# Side-chain variants of an antibody Fv against a chemoreceptor zinc-binding domain protein

The target was a chemoreceptor zinc-binding domain-containing protein from Cytophagales.

Target sequence: MNSQELKQDFESARIRHVHFKSRLRSFLFGNGGDEELLRDPELCSLGQWITSQLRGSGPYAHLPEARRFDQEHVRMHREASRLIDLYQAGRADEALTGFGPLQELADEMVGLLQTMEAKLRTEA

Starting Fv, numbered sequentially along each chain: VH: QVQLQQSGPRLVRPSQTLSLTCAISGDSVSNRKVFWSWIRQSPSRGLEWLGRTYYRSSWKNDYAVSVKSRITVNPDTSRNQFTLQLNSVTPEDTALYYCARVTVLTLAFDIWGQGTLVTVSS VL: QSALTQPASVSGSPGQSITISCTGTSSNLLLLYFVSWYQQHPDKAPKVLLYEVKERPSGVSSRFSGSKSGNTASLTISGLQAEDQADYHCSSLASVKSMVFGGGTKLTVL

This is the structural model for those sequences.
């Protein structure tokens, strides 16, 4: 995989990550949205990228950060489910207090993407 | 490019209603991904959020507790604008009034009107 | 009051870094994760510098950065320039249905 292809693939992962955050905000502020995509990491578009690229025979599965990224992604969906449950129970202000920890997970995941991309550039 | 253009009177007498208009270009007042807000600024209080209107499944409003009994913010979809009405004004309502947009993605005031200085005096 | 607290003024010299704080009360720490920062020059509307604590909109200089620790968010301006002389405001959600601003900070560049 050349440097341009690598850059494009990791940018795709970043975009999918932004889409998840956008959907969660839209749900919490009354826009609605597909709740199932927020709760289930296997239905999430970032989750599909993880399955193809970071697991099994995927091109990045050999990196230690790949397992950590996958684990953090599952934790992010678990936290999102908890916030959705609070919101649906009429406790919307409490749901927003959990957005900070969720944002910290999201930032750590971006850092892991940057680290993986940098390591793969040195392997080429 | 999104722009907000404000209009309305600059002098209002005590006990009257302050009315301001914010015209939107480059976006729709019914955009489901935004909030349309009013903010005022004075030397004694700094920036003060007053309230907002927004469309989701229906038109909704949220108002600051401090003005909740006197404020109305209304959309006008035919003119692509939204208005502020503040009833029963006193000299303490003298301020520079801004309209502003908030996007759901940022939860920040990313586009501001030019400001309207409203003086409340007899 | 449950407002965000900012210092009334800060100052710095050209080329220095300065930091402006925005502190929530202990009872209102819940929404500092949505802190945004605004620059306001005299007779101008505020302009967004940062949102979501540290995210920078397109067109905003990388000299502006943000962070959060505990109940305090911070705006840092590196490589201070004369044009940075302005008022700076923080804002956040006070609840799902309400926003709040800090009292504002006047930055003087000496």
């Amino acid at each position: 995989m050349n440097s341009q292809e690598l850059k494009q693939d990791f940018e795709s992962a970043r975009i999918r990550h932004v889409h998840f955050k956008s959907r969660l905000r839209s749900f919490l502020f009354g826009n609605g949205g597909d709740e199932e995509l927020l709760r289930d990491p296997e239905l999430c578009s970032l989750g599909q990228w993880i399955t193809s690229q970071l697991r099994g025979s995927g091109p990045y599965a050999h990196l230690p950060e790949a397992r950590r990224f996958d684990q953090e992604h599952v934790r992010m969906h678990r936290e999102a489910s908890r916030l959705i449950d609070l919101y649906q129970a009429g406790r919307a202000d409490e749901a927003l207090t959990g957005f900070g920890p969720l944002q910290e997970l999201a930032d750590e995941m971006v850092g892991l993407l940057q680290t993986m991309e940098a390591k793969l550039r040195t392997e080429a | 490019q999104v722009q907000l253009q404000q209009s309305g009177p600059r002098l209002v007498r005590p006990s009257q209603t302050l009315s301001l208009t914010c015209a939107i270009s480059g976006d729709s007042v019914s955009n489901r991904k935004v909030f349309w807000s009013w903010i005022r600024q004075s030397p004694s209080r700094g920036l003060e959020w007053l309230g907002r209107t927004y469309y989701r499944s229906s038109w909704k409003n949220d108002y600051a507790v401090s003005v909740k009994s006197r404020i109305t913010v209304n959309p006008d979809t035919s003119r692509n604008q939204f208005t502020l009405q503040l009833n029963s004004v006193t000299p303490e309502d003298t301020a520079l009034y801004y309209c502003a947009r908030v996007t759901v993605l940022t939860l920040a005031f990313d586009i501001w009107g030019q400001g309207t200085l409203v003086t409340v005096s007899s | 009051q449950s407002a965000l607290t900012q210092p009334a003024s800060v100052s710095g010299s050209p080329g220095q870094s300065i930091t402006i704080s925005c502190t929530g009360t202990s009872s209102n720490l819940l929404l500092l994760y949505f802190v945004s920062w605004y620059q306001q020059h005299p007779d101008k509307a505020p302009k967004v510098l940062l949102y979501e604590v540290k995210e920078r909109p397109s067109g905003v200089s990388s000299r502006f950065s943000g962070s959060k620790s505990g109940n305090t968010a911070s705006l840092t301006i590196s490589g201070l320039q004369a044009e940075d002389q302005a008022d700076y405001h923080c804002s956040s959600l006070a609840s799902v249905k309400s926003m709040v601003f800090g009292g504002g900070t006047k930055l003087t560049v000496l």

All structures and effects on binding described here are computed estimates, not measurements.

## Light valine 96 to lysine

Mutating light valine 96 to lysine was predicted to be detrimental to binding, and the starting design remained the current lead. In CDR-L3, valine had packed against target Ala92, Asp93 and Leu96, with a hydrogen bond from its backbone to Asp93. The variant could not be placed reliably on the target, so its contacts were unknown. A long, charged side chain may have fitted this helical surface poorly, despite the nearby aspartate.

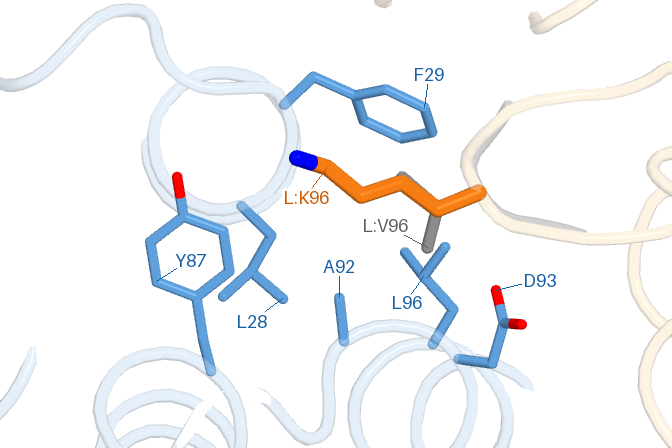
Light valine 96 (gray) to lysine (orange), with target residues in blue, including Ala92, Asp93 and Leu96. Here and below, any dashes link polar atoms that lie close in one sampled model; the description keeps to bonds found in a majority of the models.

## Heavy valine 104 to isoleucine

Tighter binding was computed for heavy valine 104 to isoleucine, and this variant became the current lead. Valine, in CDR-H3, had rested against target Arg25. Isoleucine kept that contact and also reached target Phe29, as did light Val96. The additional carbon probably extended the nonpolar contact along the helix while preserving valine's branched shape.

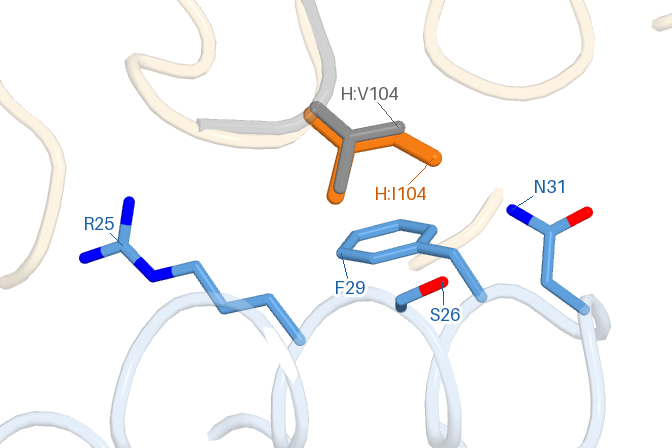
Heavy valine 104 to isoleucine, with target Arg25, Ser26, Phe29 and Asn31.

## Heavy isoleucine 104 to tyrosine

With heavy isoleucine 104 mutated to tyrosine, modelled affinity declined relative to the current lead. Tyrosine lay against target Ser26 and formed a backbone hydrogen bond to Arg25, but gave up isoleucine's packing against Arg25 and Phe29. Heavy Arg56 also lost its hydrogen bond to the backbone of target Phe29. The site appeared to suit a compact aliphatic group better than a long aromatic one, and isoleucine stayed.

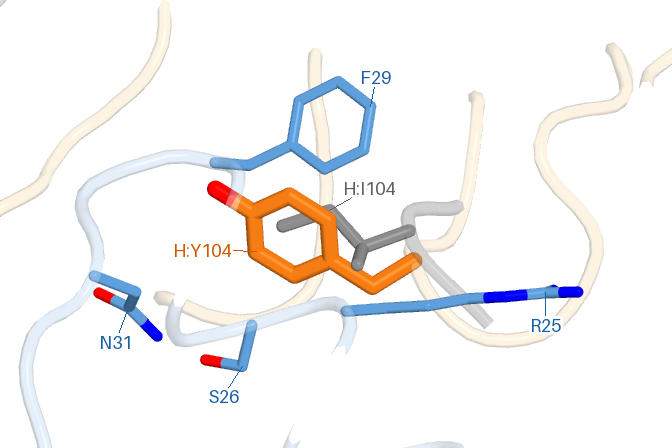
Heavy isoleucine 104 to tyrosine, with target Arg25, Ser26, Phe29 and Asn31.

## Light leucine 30 to glutamine

Light leucine 30 to glutamine was predicted to be neutral for binding and was not kept. This CDR-L1 residue exchanged contact with target Leu96 for contact with Thr97. Meanwhile, light Phe34 picked up target Leu96, and light Tyr33 released target Thr97. Both target residues thus stayed covered, which may explain the tolerance of a polar side chain.

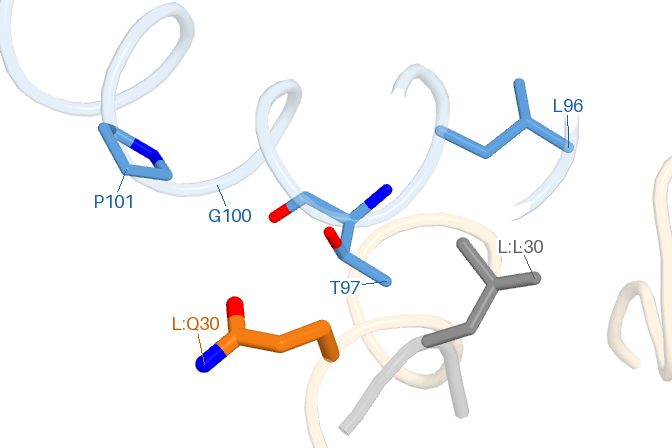
Light leucine 30 to glutamine, with target Leu96, Thr97, Gly100 and Pro101.

## Light valine 53 to alanine

Computed binding was essentially unaltered by light valine 53 to alanine. Neither residue made a persistent contact with the target from this CDR-L2 position, so shortening the side chain took nothing evident from the interface. The current lead kept valine.

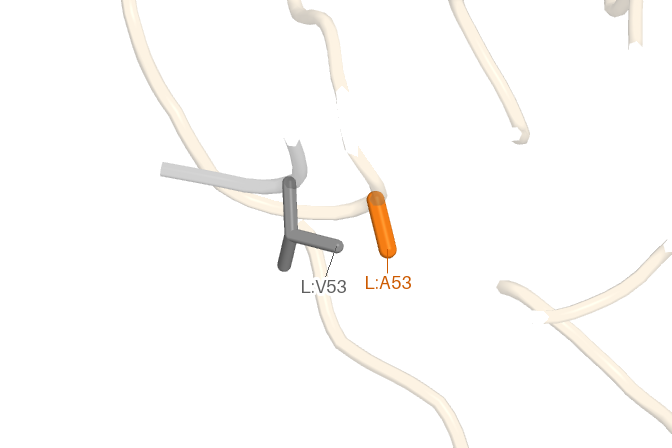
Light valine 53 to alanine, with no target residue near enough to be drawn.

## Heavy lysine 33 to alanine

In silico, the affinity of the heavy lysine 33 to alanine variant was on par with the current lead. Lysine, in CDR-H1, had only grazed target Ser26 and Asn31, and alanine made no lasting contact. Heavy Leu105 also came away from target Ser22. Neither the charge nor these contacts seemed to contribute much, and the mutation was set aside.

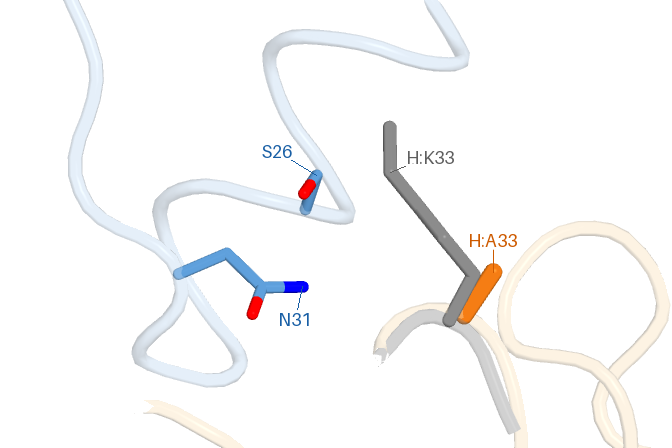
Heavy lysine 33 to alanine, with target Ser26 and Asn31.

## Heavy arginine 32 to lysine

Heavy arginine 32 to lysine was likely neutral for binding, according to the prediction, and arginine was retained. Either residue hydrogen-bonded to target Asn31 through the CDR-H1 backbone, an interaction that needs no particular side chain. Heavy Ile104 gained contact with target Ser26, to no apparent advantage.

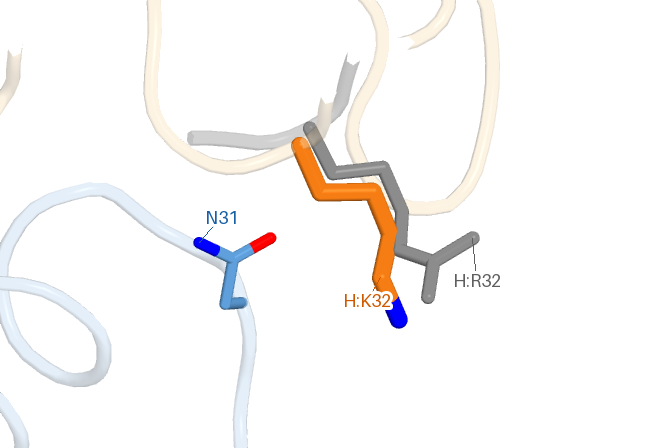
Heavy arginine 32 to lysine, with target Asn31.

## Heavy lysine 33 to arginine

Much the same binding was computed for heavy lysine 33 to arginine, so the current lead stood. A glancing contact with target Ser22 replaced equally faint ones with Ser26 and Asn31. Since alanine, lysine and arginine all fared alike, the position probably lay at the rim of the interface.

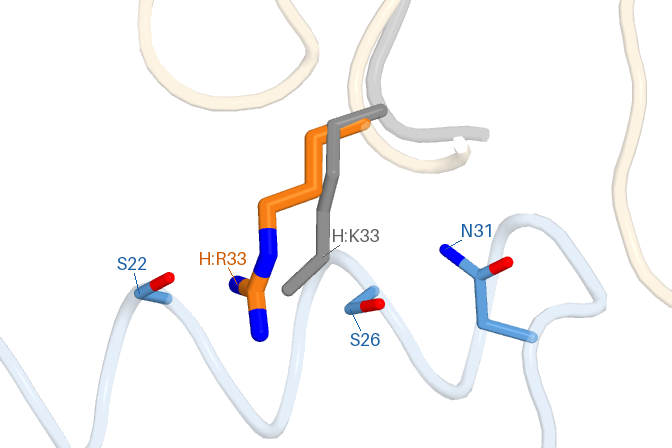
Heavy lysine 33 to arginine, with target Ser22, Ser26 and Asn31.

## Heavy leucine 107 to isoleucine

After mutation of heavy leucine 107 to isoleucine, modelled affinity roughly matched that of the current lead. Both isomers packed against target Phe29 from CDR-H3. At equal volume and similar hydrophobicity, the position of the branch seemed unimportant. Leucine remained.

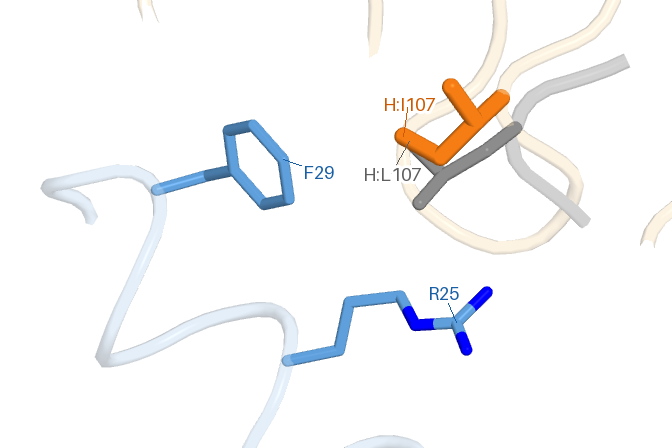
Heavy leucine 107 to isoleucine, with target Arg25 and Phe29.

## Heavy arginine 56 to threonine

Heavy arginine 56 to threonine was predicted neither to help nor to hinder binding, and was not adopted. Arginine, in CDR-H2, had hydrogen-bonded to the backbone of target Phe29, whereas threonine lay against the adjoining loop at Gly30 and Asn31. Heavy Ile104 also lost its contact with target Phe29. Either the loop packing compensated, or the lost contacts did not by themselves account for the outcomes at heavy position 104.

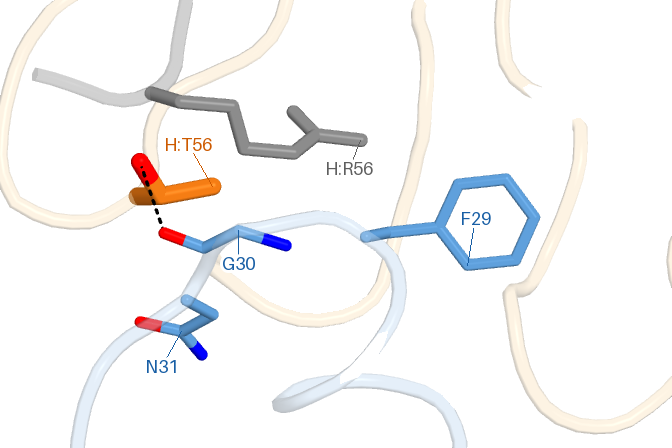
Heavy arginine 56 to threonine, with target Phe29, Gly30 and Asn31.

## Heavy leucine 105 to glutamate

Computed binding was tighter for heavy leucine 105 to glutamate, which joined heavy Ile104 in the current lead. Leucine, in CDR-H3, had packed against target Ser22, and glutamate added a hydrogen bond to that contact. The backbone hydrogen bond to target Arg25 passed from heavy position 105 to Ile104, while light Glu52 lost a salt bridge with target Lys21.

A carboxylate can accept a hydrogen bond from serine, as a leucine side chain cannot. Its charge may also have complemented a stretch of the target bearing Lys21 and Arg25, although it formed no salt bridge with either.

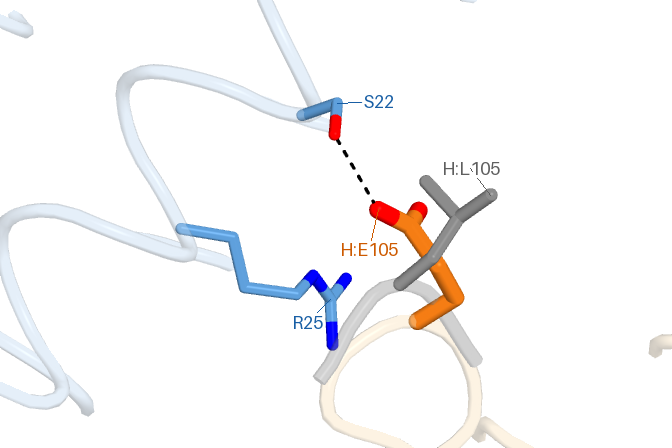
Heavy leucine 105 to glutamate, with target Ser22 and Arg25.

## Light tyrosine 33 to valine

In silico, light tyrosine 33 to valine improved affinity over the current lead, and the mutation was carried forward. Tyrosine, in CDR-L1, had lain against target Thr97, while valine engaged both Thr97 and Phe99. Heavy Glu105 also gained a backbone hydrogen bond to target Arg25. A smaller residue can make additional contact when its shape fits, and the branched aliphatic group probably settled against this helix more readily than the phenol ring had.

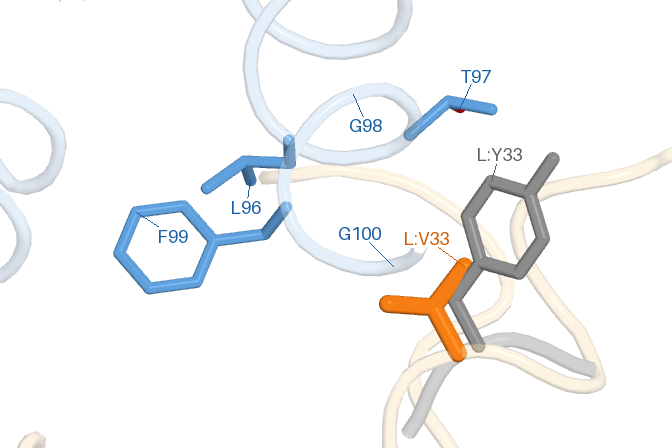
Light tyrosine 33 to valine, with target Leu96, Thr97, Phe99 and Gly100.

## Light phenylalanine 34 to leucine

Light phenylalanine 34 to leucine was predicted to be neutral for binding and was not retained. The CDR-L1 ring had spanned target Leu96 and Phe99, whereas leucine reached only Phe99. New contacts elsewhere may have offset the loss: heavy Leu107 met target Phe99, light Leu30 met target Thr97, and light Glu52 regained its salt bridge with target Lys21.

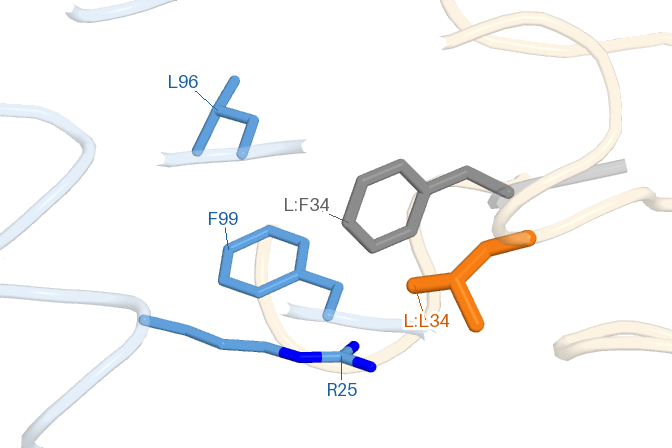
Light phenylalanine 34 to leucine, with target Arg25, Leu96 and Phe99.

## Heavy arginine 32 to lysine, in a new background

Unaltered binding was again computed for heavy arginine 32 to lysine, now alongside heavy Glu105 and light Val33. In the current lead, the arginine side chain hydrogen-bonded to both the side chain and the backbone of target Asn31. Lysine kept only the bond made by the binder's own backbone, suggesting that the others added little, perhaps because water could replace them. Arginine stayed.

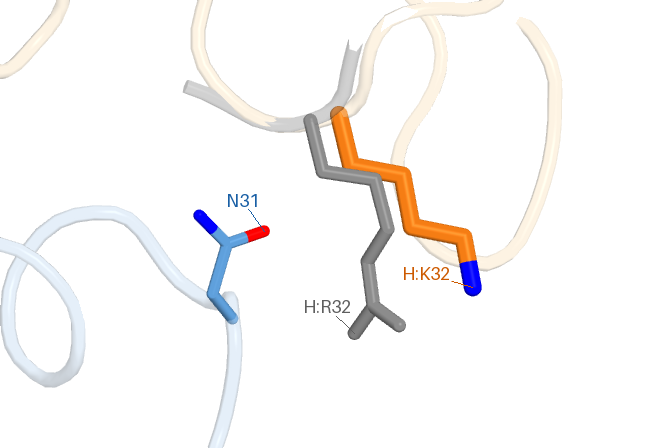
Heavy arginine 32 to lysine, shown beside target Asn31.

## Light valine 33 to isoleucine

The modelled affinity of the light valine 33 to isoleucine variant was level with the current lead, which kept valine. Isoleucine held on to target Phe99 but traded Thr97 for Gly100, and light Phe34 lost contact with target Leu96. The result fitted a preference for a branched aliphatic residue able to reach target Phe99, with some latitude in size.

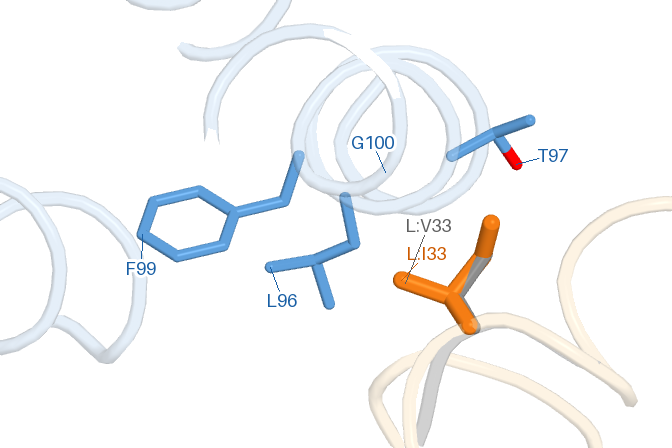
Light valine 33 to isoleucine, with target Leu96, Thr97, Phe99 and Gly100.

## Light leucine 93 to phenylalanine

Light leucine 93 to phenylalanine had no clear effect on predicted binding and was left out. Leucine, in CDR-L3, had merely brushed target Phe29 and Leu96, while the new ring packed against Phe29. Heavy Leu107 gained contact with target Arg25, and light Val33 with target Gly100. A hydrogen bond to target Asn31 shifted from heavy Arg32 to heavy Arg56. The contacts did not explain why the fuller packing brought no benefit.

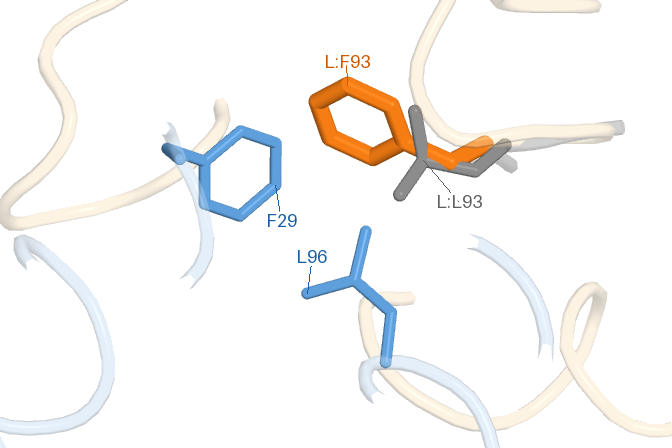
Light leucine 93 to phenylalanine, with target Phe29 and Leu96.

## Heavy leucine 107 to tryptophan

Far weaker binding was computed for heavy leucine 107 to tryptophan, and leucine was kept. Tryptophan still lay against target Phe29, but heavy Phe35 no longer did, and heavy Arg32 lost hydrogen bonds to target Asn31. New contacts of heavy Ile104 with target Ser26 and light Leu30 with target Thr97 did not compensate. Given that isoleucine had been tolerated, the likely cause was bulk, with the indole crowding its neighbours around target Phe29.

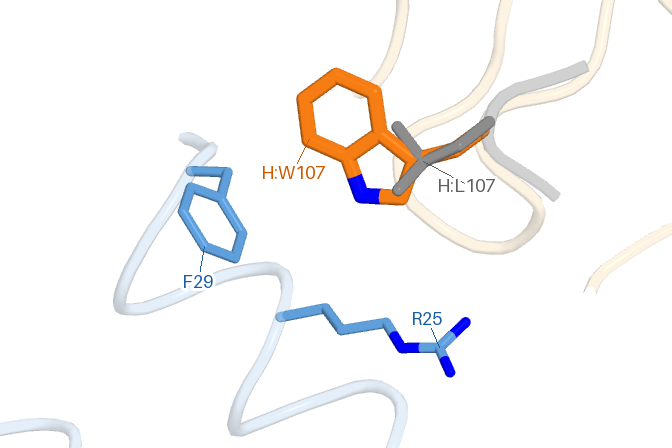
Heavy leucine 107 to tryptophan, with target Arg25 and Phe29.

## The resulting design

The best design combined heavy valine 104 to isoleucine, heavy leucine 105 to glutamate and light tyrosine 33 to valine. It was predicted to bind far better than the starting Fv, and its interface was modelled with moderate confidence.

Final Fv: VH: QVQLQQSGPRLVRPSQTLSLTCAISGDSVSNRKVFWSWIRQSPSRGLEWLGRTYYRSSWKNDYAVSVKSRITVNPDTSRNQFTLQLNSVTPEDTALYYCARVTIETLAFDIWGQGTLVTVSS VL: QSALTQPASVSGSPGQSITISCTGTSSNLLLLVFVSWYQQHPDKAPKVLLYEVKERPSGVSSRFSGSKSGNTASLTISGLQAEDQADYHCSSLASVKSMVFGGGTKLTVL

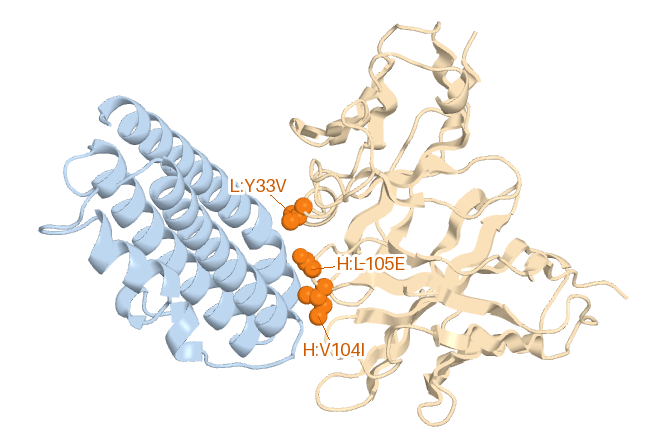
The whole final complex, with the target in pale blue, the binder in pale orange and the side chains that differ from the start as orange spheres.

## What the target asked of a binder

The predictions favored nonpolar side chains of moderate size against two helical stretches of the target. On one, heavy Phe35, Ile104 and Leu107 surrounded target Phe29. Isoleucine was preferred to valine or tyrosine at heavy 104, while leucine and isoleucine served alike at heavy 107. On the other, light Leu30, Val33, Phe34 and Val96 covered target Ala92, Leu96, Thr97 and Phe99. Valine or isoleucine suited light 33 and valine suited light 96, whereas light 30 also accepted glutamine and light 34 accepted leucine.

Among the polar contacts, glutamate was favored over leucine at heavy 105, near target Ser22 and Arg25, although its bond to the serine did not persist in the final model. Target Arg25 was held by the backbones of heavy 104 and 105 and by a salt bridge from light Glu52, and light Lys54 paired with target Asp107. Neither of these light residues was mutated, so their worth was untested. Heavy 32, 33 and 56 and light 53 and 93 were indifferent to the mutations tried.

The predictions argued against tyrosine at heavy 104 or light 33, against lysine at light 96 and, most strongly, against tryptophan at heavy 107. At each of these positions they favored a compact aliphatic side chain.